# Fitting a minibinder to the ATP synthase epsilon chain

How do you grip a surface where charged and greasy side chains sit side by side? This site on the ATP synthase epsilon chain from Alphaproteobacteria mixes carboxylates, which are costly to strip of water, with hydrophobic patches on helices and strands.

Target: MTKIRLEIISPEKTLANLEVTMAVLPGEGGEFGVLFGHENYITTITPGVINVYQDEAITEKYIVSAGTVKVTSELCTVIIDEAVSADKINFEQFESRLAETIREMEKESSEIVKDELKDEIKYLEEALKFRV

Starting 77-residue binder: SRKKIAKRFKKRAITFLEHGSPEIARISFEKFIEEFGDSDYGDEVEEILDLLDKPLDEDDIEEIKKKIEALFEKILA

Folding the sequences together gives this model.
């Protein structure tokens, strides 16, 4: 029952730091699993959901922005701009933010800035799928 | 929204440096310079890039963070 440490880190704070059986992350090529003994690996993730497993059950879900993941045999470090636990989403705030971010993206001519806004839109949309 | 995105690139670069990923911090810094920089900052940019390409200890990381923050303030002032 060996566990790997999962850290989810933003510039402002550590958003999660816990021992897990497995984490399933949103890679560019699709979801991938990380567990104890994983080979060293650095890759990007897209906006989406991290599913945290304790044993065979999902016990936590984090909606994450695009970012980078570093994996070693004992540690998975997720570095992103922001994340939110699925059970702590402020839907009204996220809806308002989504509408504003779409307006910003539509006015933007820079491809670099526009791509960042598109990623933010996708993050907000993934979170809003959890609306009950 | 351009200033929000610029601050995001800076924050990423600093976070990656703090967590031992200077290669990835370099990518965020380069994107910032590509979008927001100009030739007036060329010497400062090259200094930072050269520092990022070396093995780094904690003092090196703090020095680079300060240089990035100072350059960021100049470009966005």
């Amino acid at each position: 029952m060996t566990k790997i440490r999962l850290e989810i880190i933003s510039p402002e704070k550590t958003l999660a730091n816990l021992e897990v059986t497995m984490a399933v992350l949103p890679g560019e090529g699709g979801e991938f699993g990380v567990l104890f003994g994983h080979e060293n690996y650095i890759t990007t993730i897209t906006p989406g959901v991290i599913n945290v497993y304790q044993d065979e059950a999902i016990t936590e879900k984090y909606i994450v922005s695009a970012g980078t993941v570093k994996v070693t045999s004992e540690l998975c470090t997720v570095i992103i701009d922001e994340a939110v636990s699925a059970d702590k989403i402020n839907f009204e705030q996220f809806e308002s933010r989504l509408a504003e971010t779409i307006r910003e993206m539509e006015k933007e001519s820079s491809e670099i800035v526009k791509d960042e806004l598109k990623d933010e839109i996708k993050y907000l949309e993934e979170a809003l799928k959890f609306r009950v | 929204s351009r200033k929000k995105i610029a601050k995001r690139f800076k924050k990423r670069a600093i976070t990656f440096l703090e967590h031992g990923s200077p290669e990835i911090a370099r990518i965020s810094f380069e994107k910032f310079i590509e979008e927001f920089g100009d030739s007036d900052y060329g010497d400062e940019v090259e200094e930072i890039l050269d520092l990022l390409d070396k093995p780094l200890d904690e003092d090196d990381i703090e020095e680079i963070k300060k240089k990035i923050e100072a350059l960021f303030e100049k470009i966005l002032a």

Every structure and outcome here is a prediction, with no measurement behind it. Each round mutates the reference, the best design so far, and mutations carry forward only when they improve on it.

## Round 1: H19A and E35Q

Binder His19 touches target Ile9, while binder Glu35 hydrogen-bonds to target Ser110 and contacts Ile112 and Val113. Will the target be bound less tightly after H19A and E35Q?

Prediction: Yes, less tightly. The hydrogen bond survives, but packing against target Ile9 and Val113 disappears. Either loss could matter.

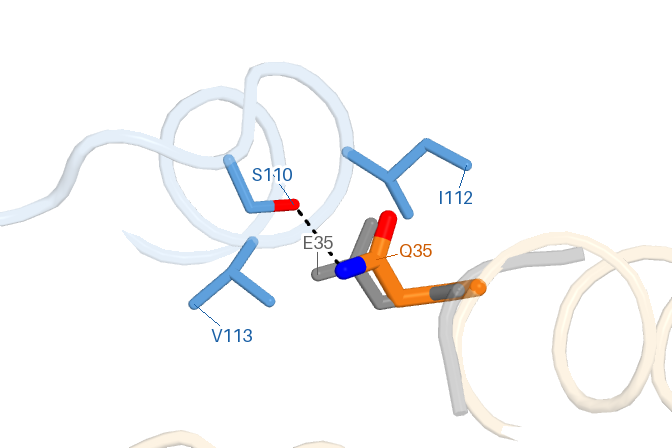
E35Q beside target Ser110, Ile112 and Val113, with the old side chain gray, the new orange and target residues blue. Here and below, any dashes link polar atoms that lie close in one sampled model; the text counts only contacts that most of the models share.

## Round 2: R8I and E35K

Binder Arg8 touches target Asp81 and pairs with Glu120; binder Glu35 bonds to target Ser110. Are R8I and E35K likely to hurt the interaction?

Prediction: Yes, badly. Binder Lys35 pairs with target Glu116, but binder positions 4 and 8 both lose their salt bridges to target Glu120, probably a poor trade.

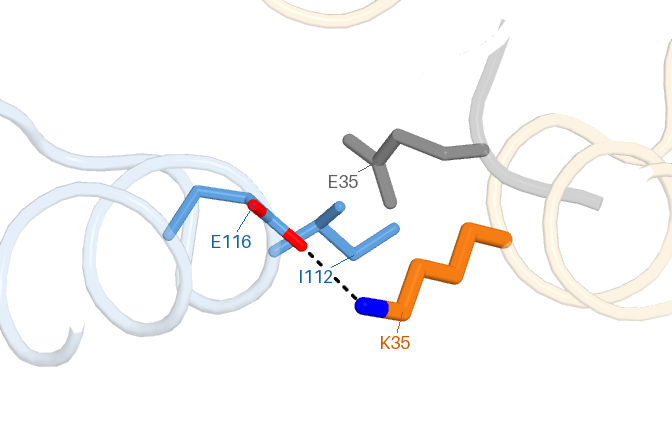
E35K near target Ile112 and Glu116, with the old binder laid onto the new pose.

## Round 3: R8H and F16S

Binder Arg8 bridges to target Glu120, and binder Phe16 covers target Thr68 and Ile79. Do R8H and F16S strengthen the hold?

Prediction: No, binding weakens. Both shorter replacements only graze the target, so lost charge pairing and lost packing may share the blame.

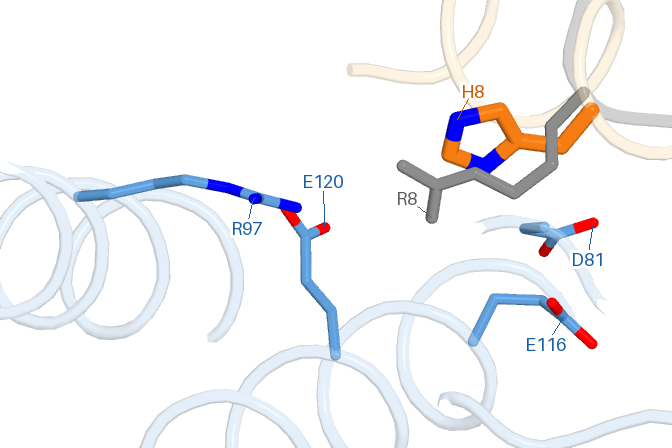
R8H with target Asp81, Arg97, Glu116 and Glu120.

## Round 4: F16L and E35W

Binder Phe16 rests on the target's strands, while binder Glu35 bonds to target Ser110. Do F16L and E35W make the binder stickier?

Prediction: No, about equally sticky. Both replacements keep their packing partners. The bond to target Ser110 goes, suggesting it is dispensable in this combination.

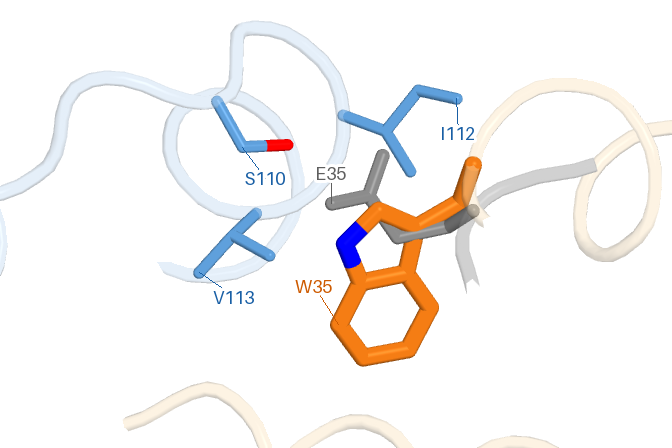
E35W with target Ser110, Ile112 and Val113.

## Round 5: K4Y and E35M

Binder Lys4 pairs with target Glu104 and Glu120; binder Glu35 meets target Ser110, Ile112 and Val113. Will K4Y and E35M loosen the grip?

Prediction: Yes, it loosens. Binder Tyr4 hydrogen-bonds to target Glu120, probably a poor substitute for salt bridges. Binder Met35 keeps the packing but loses the hydrogen bond.

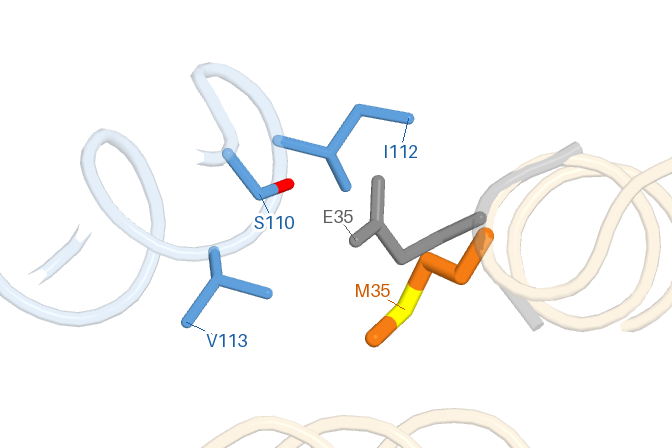
E35M with target Ser110, Ile112 and Val113.

## Round 6: R2W and F9Y

Binder Arg2 skims target Glu108, Ser110 and Val113, while binder Phe9 lies against target Ile112 and Glu116. Would R2W and F9Y hurt the interaction?

Prediction: Yes, they likely hurt it. Binder Trp2 makes little contact, and binder Tyr9 hydrogen-bonds to target Glu116 but leaves Ile112. Reduced hydrophobic cover may contribute.

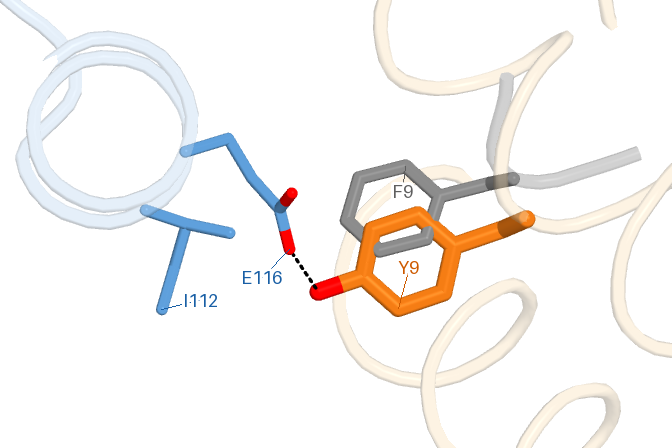
F9Y with target Ile112 and Glu116.

## Round 7: F9M and F16Y

Binder Phe9 contacts target Ile112 and Glu116; binder Phe16 contacts target Thr68 and Ile79. Do F9M and F16Y strengthen binding?

Prediction: Yes, and this becomes the reference. Both positions keep their partners, binder Tyr16 adds a hydrogen bond to target Thr68, and binder Ile5 reaches target Leu117. The new hydroxyl or methionine's flexibility could be responsible.

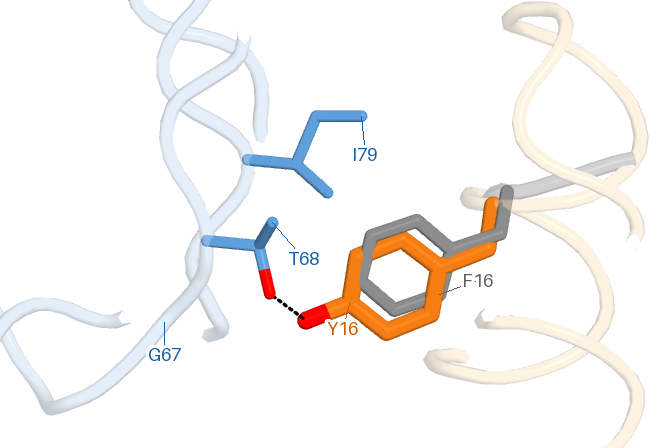
F16Y with target Gly67, Thr68 and Ile79.

## Round 8: K4R

Binder Lys4 forms salt bridges with target Glu104 and Glu120. Does K4R make the binder stickier?

Prediction: Yes, stickier, so K4R stays. Binder Arg4 keeps both bridges despite target Arg97 nearby, while binder Arg8 switches its pairing from target Glu120 to Asp81 and Glu82. Arginine's broad charged group may allow a better division of these acids.

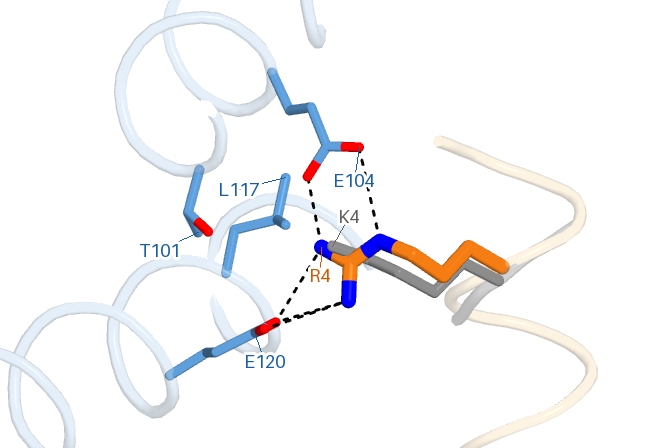
K4R with target Thr101, Glu104, Leu117 and Glu120.

## Round 9: R4Y

Binder Arg4 now spans target Glu104 and Glu120. Will the target be held less tightly after R4Y?

Prediction: Yes, less tightly. Tyrosine hardly engages, and binder Arg8 returns to target Glu120. This isolated change suggests that binder position 4 needs positive charge.

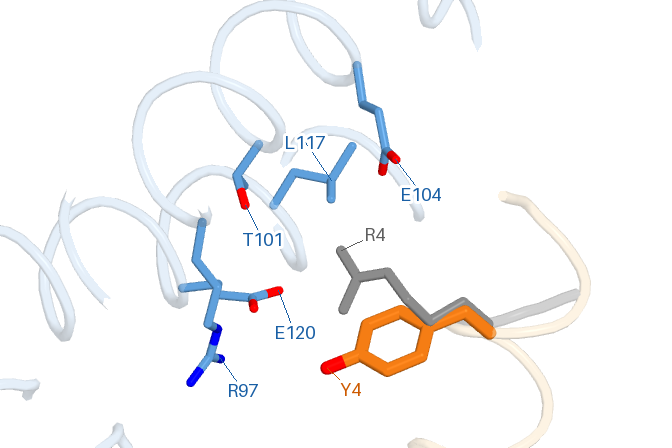
R4Y with target Arg97, Glu104 and Glu120.

## Round 10: R4K and R8V

Binder Arg4 pairs with target Glu104 and Glu120, and binder Arg8 with target Asp81 and Glu82. Are R4K and R8V likely to harm binding?

Prediction: Yes, they probably do. Binder Lys4 keeps its bridges, but Val8 can form none. Valine's share of the cost is unclear, since R4K also undoes an earlier gain.

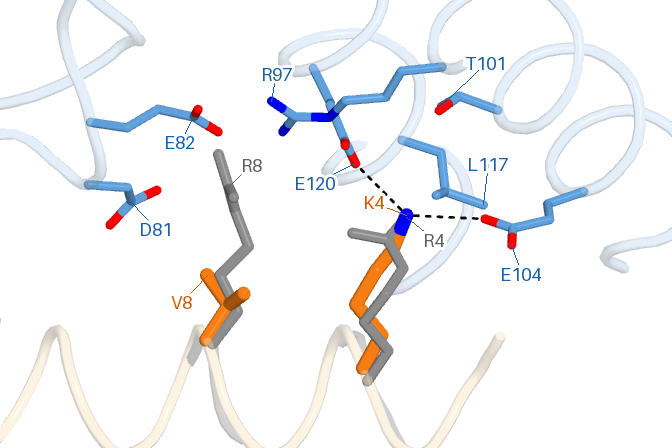
R4K and R8V with target Asp81, Glu82, Glu104 and Glu120.

## Round 11: R8K and R12M

Binder Arg8 bridges target Asp81 and Glu82; binder Arg12 bridges target Asp81 and Glu116. Do R8K and R12M strengthen the hold?

Prediction: No, it stays roughly where it was. Binder Lys8 takes over target Glu116, while binder Met12 nestles against target Pro11, Ile79, Ile80 and Asp81. Added packing plausibly offsets lost polar contacts.

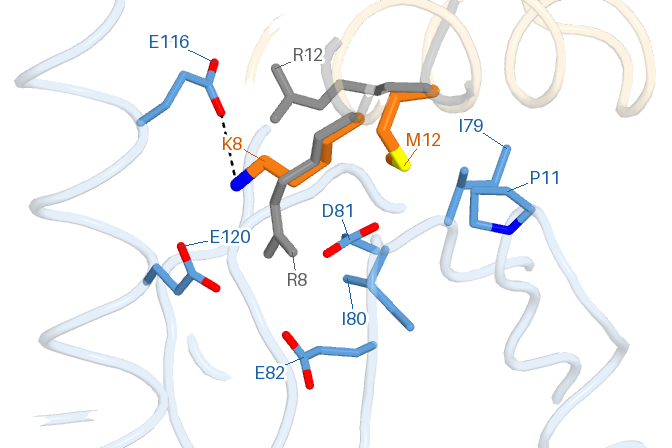
R8K and R12M with target Pro11, Ile79, Asp81 and Glu116.

## Round 12: H19N and K31R

Binder His19 touches target Ile9, and binder Lys31 touches target Ile112. Do H19N and K31R make the binder stickier?

Prediction: Yes, and both join the reference. Those contacts persist, binder Arg31 gains a salt bridge to target Asp115, and binder Ser21 hydrogen-bonds to target Lys70. These additions probably help, though neither mutation is tested alone.

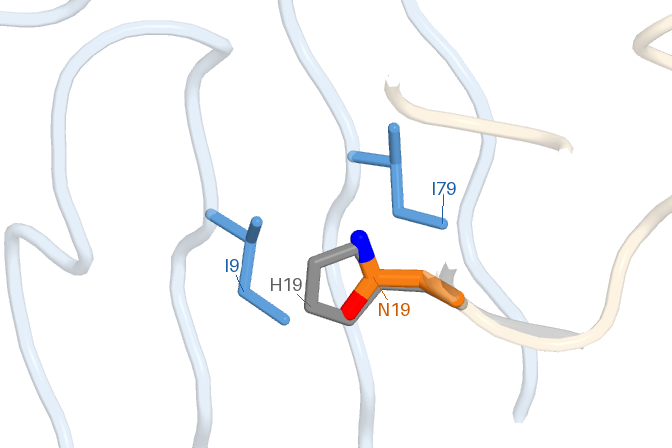
H19N with target Ile9 and Ile79.

## Round 13: I5F and R31Q

Binder Ile5 sits against target Val113, Glu116 and Leu117; binder Arg31 engages target Ile112 and Asp115. Will binding be looser after I5F and R31Q?

Prediction: Yes, much looser. Binder Phe5 misses target Leu117, and binder Gln31 has no lasting contact. An ill-fitting ring and a missing salt bridge may compound each other.

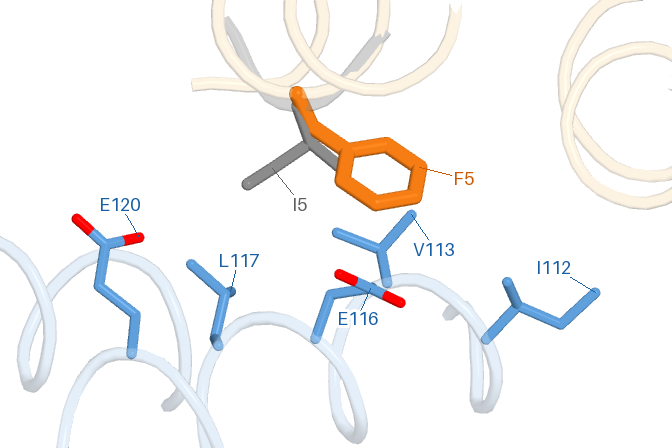
I5F with target Val113, Glu116 and Leu117.

## Round 14: R12H

Binder Arg12 pairs with target Asp81 and Glu116. Is R12H likely to hurt the interaction?

Prediction: Yes, severely. Histidine touches and hydrogen-bonds to target Asp81, but both bridges vanish. It apparently offers neither arginine's charged reach nor the broad packing of methionine in round 11.

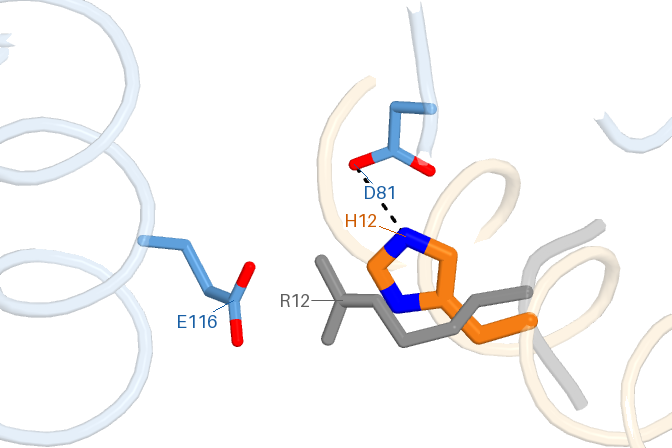
R12H with target Asp81 and Glu116.

## Round 15: I5L and S21A

Binder Ile5 contacts target Val113, Glu116 and Leu117, while binder Ser21 bonds to target Lys70. Do I5L and S21A strengthen the grip?

Prediction: No, it weakens. Binder Leu5 retains only target Leu117, and alanine lacks serine's bonding hydroxyl. Altered branching, the lost bond or both could explain it.

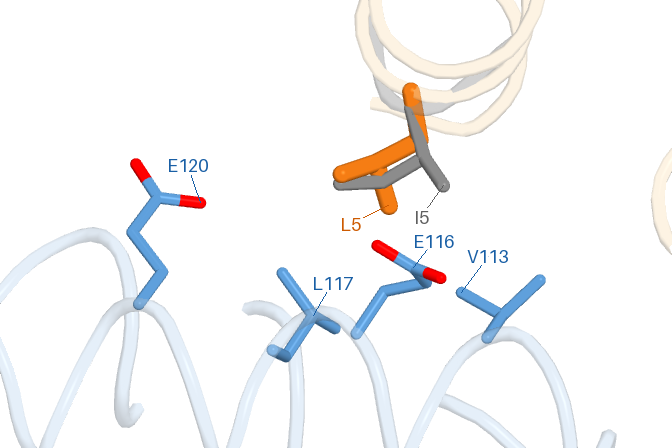
I5L with target Val113, Glu116 and Leu117.

## Round 16: Y16I and I24Y

Binder Tyr16 bonds to target Thr68 and covers Ile79; binder Ile24 also touches target Thr68. Do Y16I and I24Y make the binder stickier?

Prediction: No, about equally sticky. Binder Ile16 makes only glancing contact, but binder Tyr24 hydrogen-bonds to the backbone of target Ile42 and spreads over Thr43, Thr44 and Thr68. Gains and losses seem to cancel.

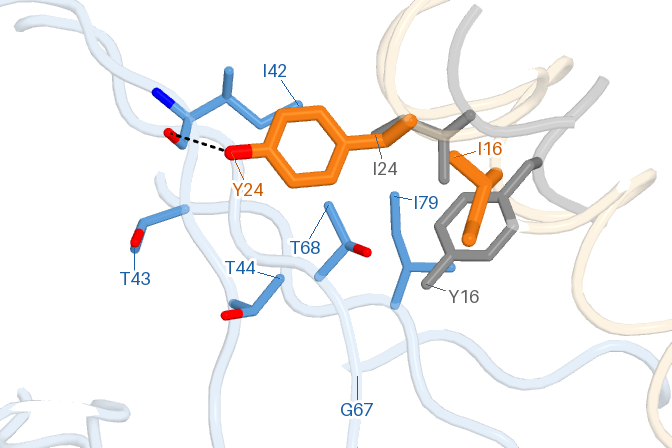
Y16I and I24Y with target Ile42, Thr43, Thr44, Thr68 and Ile79.

## What this target wants

The best design comes from round 12. It carries K4R, F9M, F16Y, H19N and K31R, and is predicted to bind far better than the start, with a confidently modelled interface.

Final binder: SRKRIAKRMKKRAITYLENGSPEIARISFERFIEEFGDSDYGDEVEEILDLLDKPLDEDDIEEIKKKIEALFEKILA

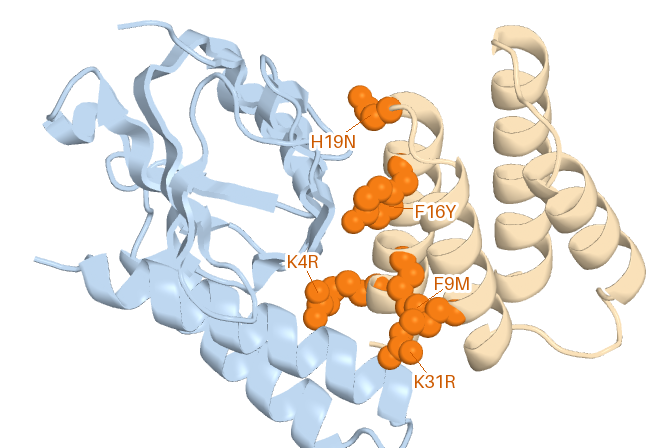
The final complex, with the target pale blue, the binder pale orange and side chains that differ from the start as orange spheres.

The predictions favor long, positive side chains along the binder's first helix: Arg4 facing target Glu104 and Glu120, Arg8 facing target Asp81 and Glu82, and Arg12 facing target Asp81 and Glu116. On the second helix, binder Arg31 extends the pattern to target Asp115.

Around those charges, they favor well-fitted packing, with binder Ile5 against target Val113 and Leu117, binder Met9 against target Ile112, and binder Tyr16 over target Thr68 and Ile79. Binder Asn19 and Ser21 add contacts with target Ile9 and Lys70, respectively.

The clearest things to avoid in the binder are tyrosine at position 4 and histidine at 12. Shorter, uncharged residues at 8 and phenylalanine or leucine at 5 also look unfavorable, though they appear only in paired mutations. Where a design gives up polar contacts without a predicted cost, it gains packing in return.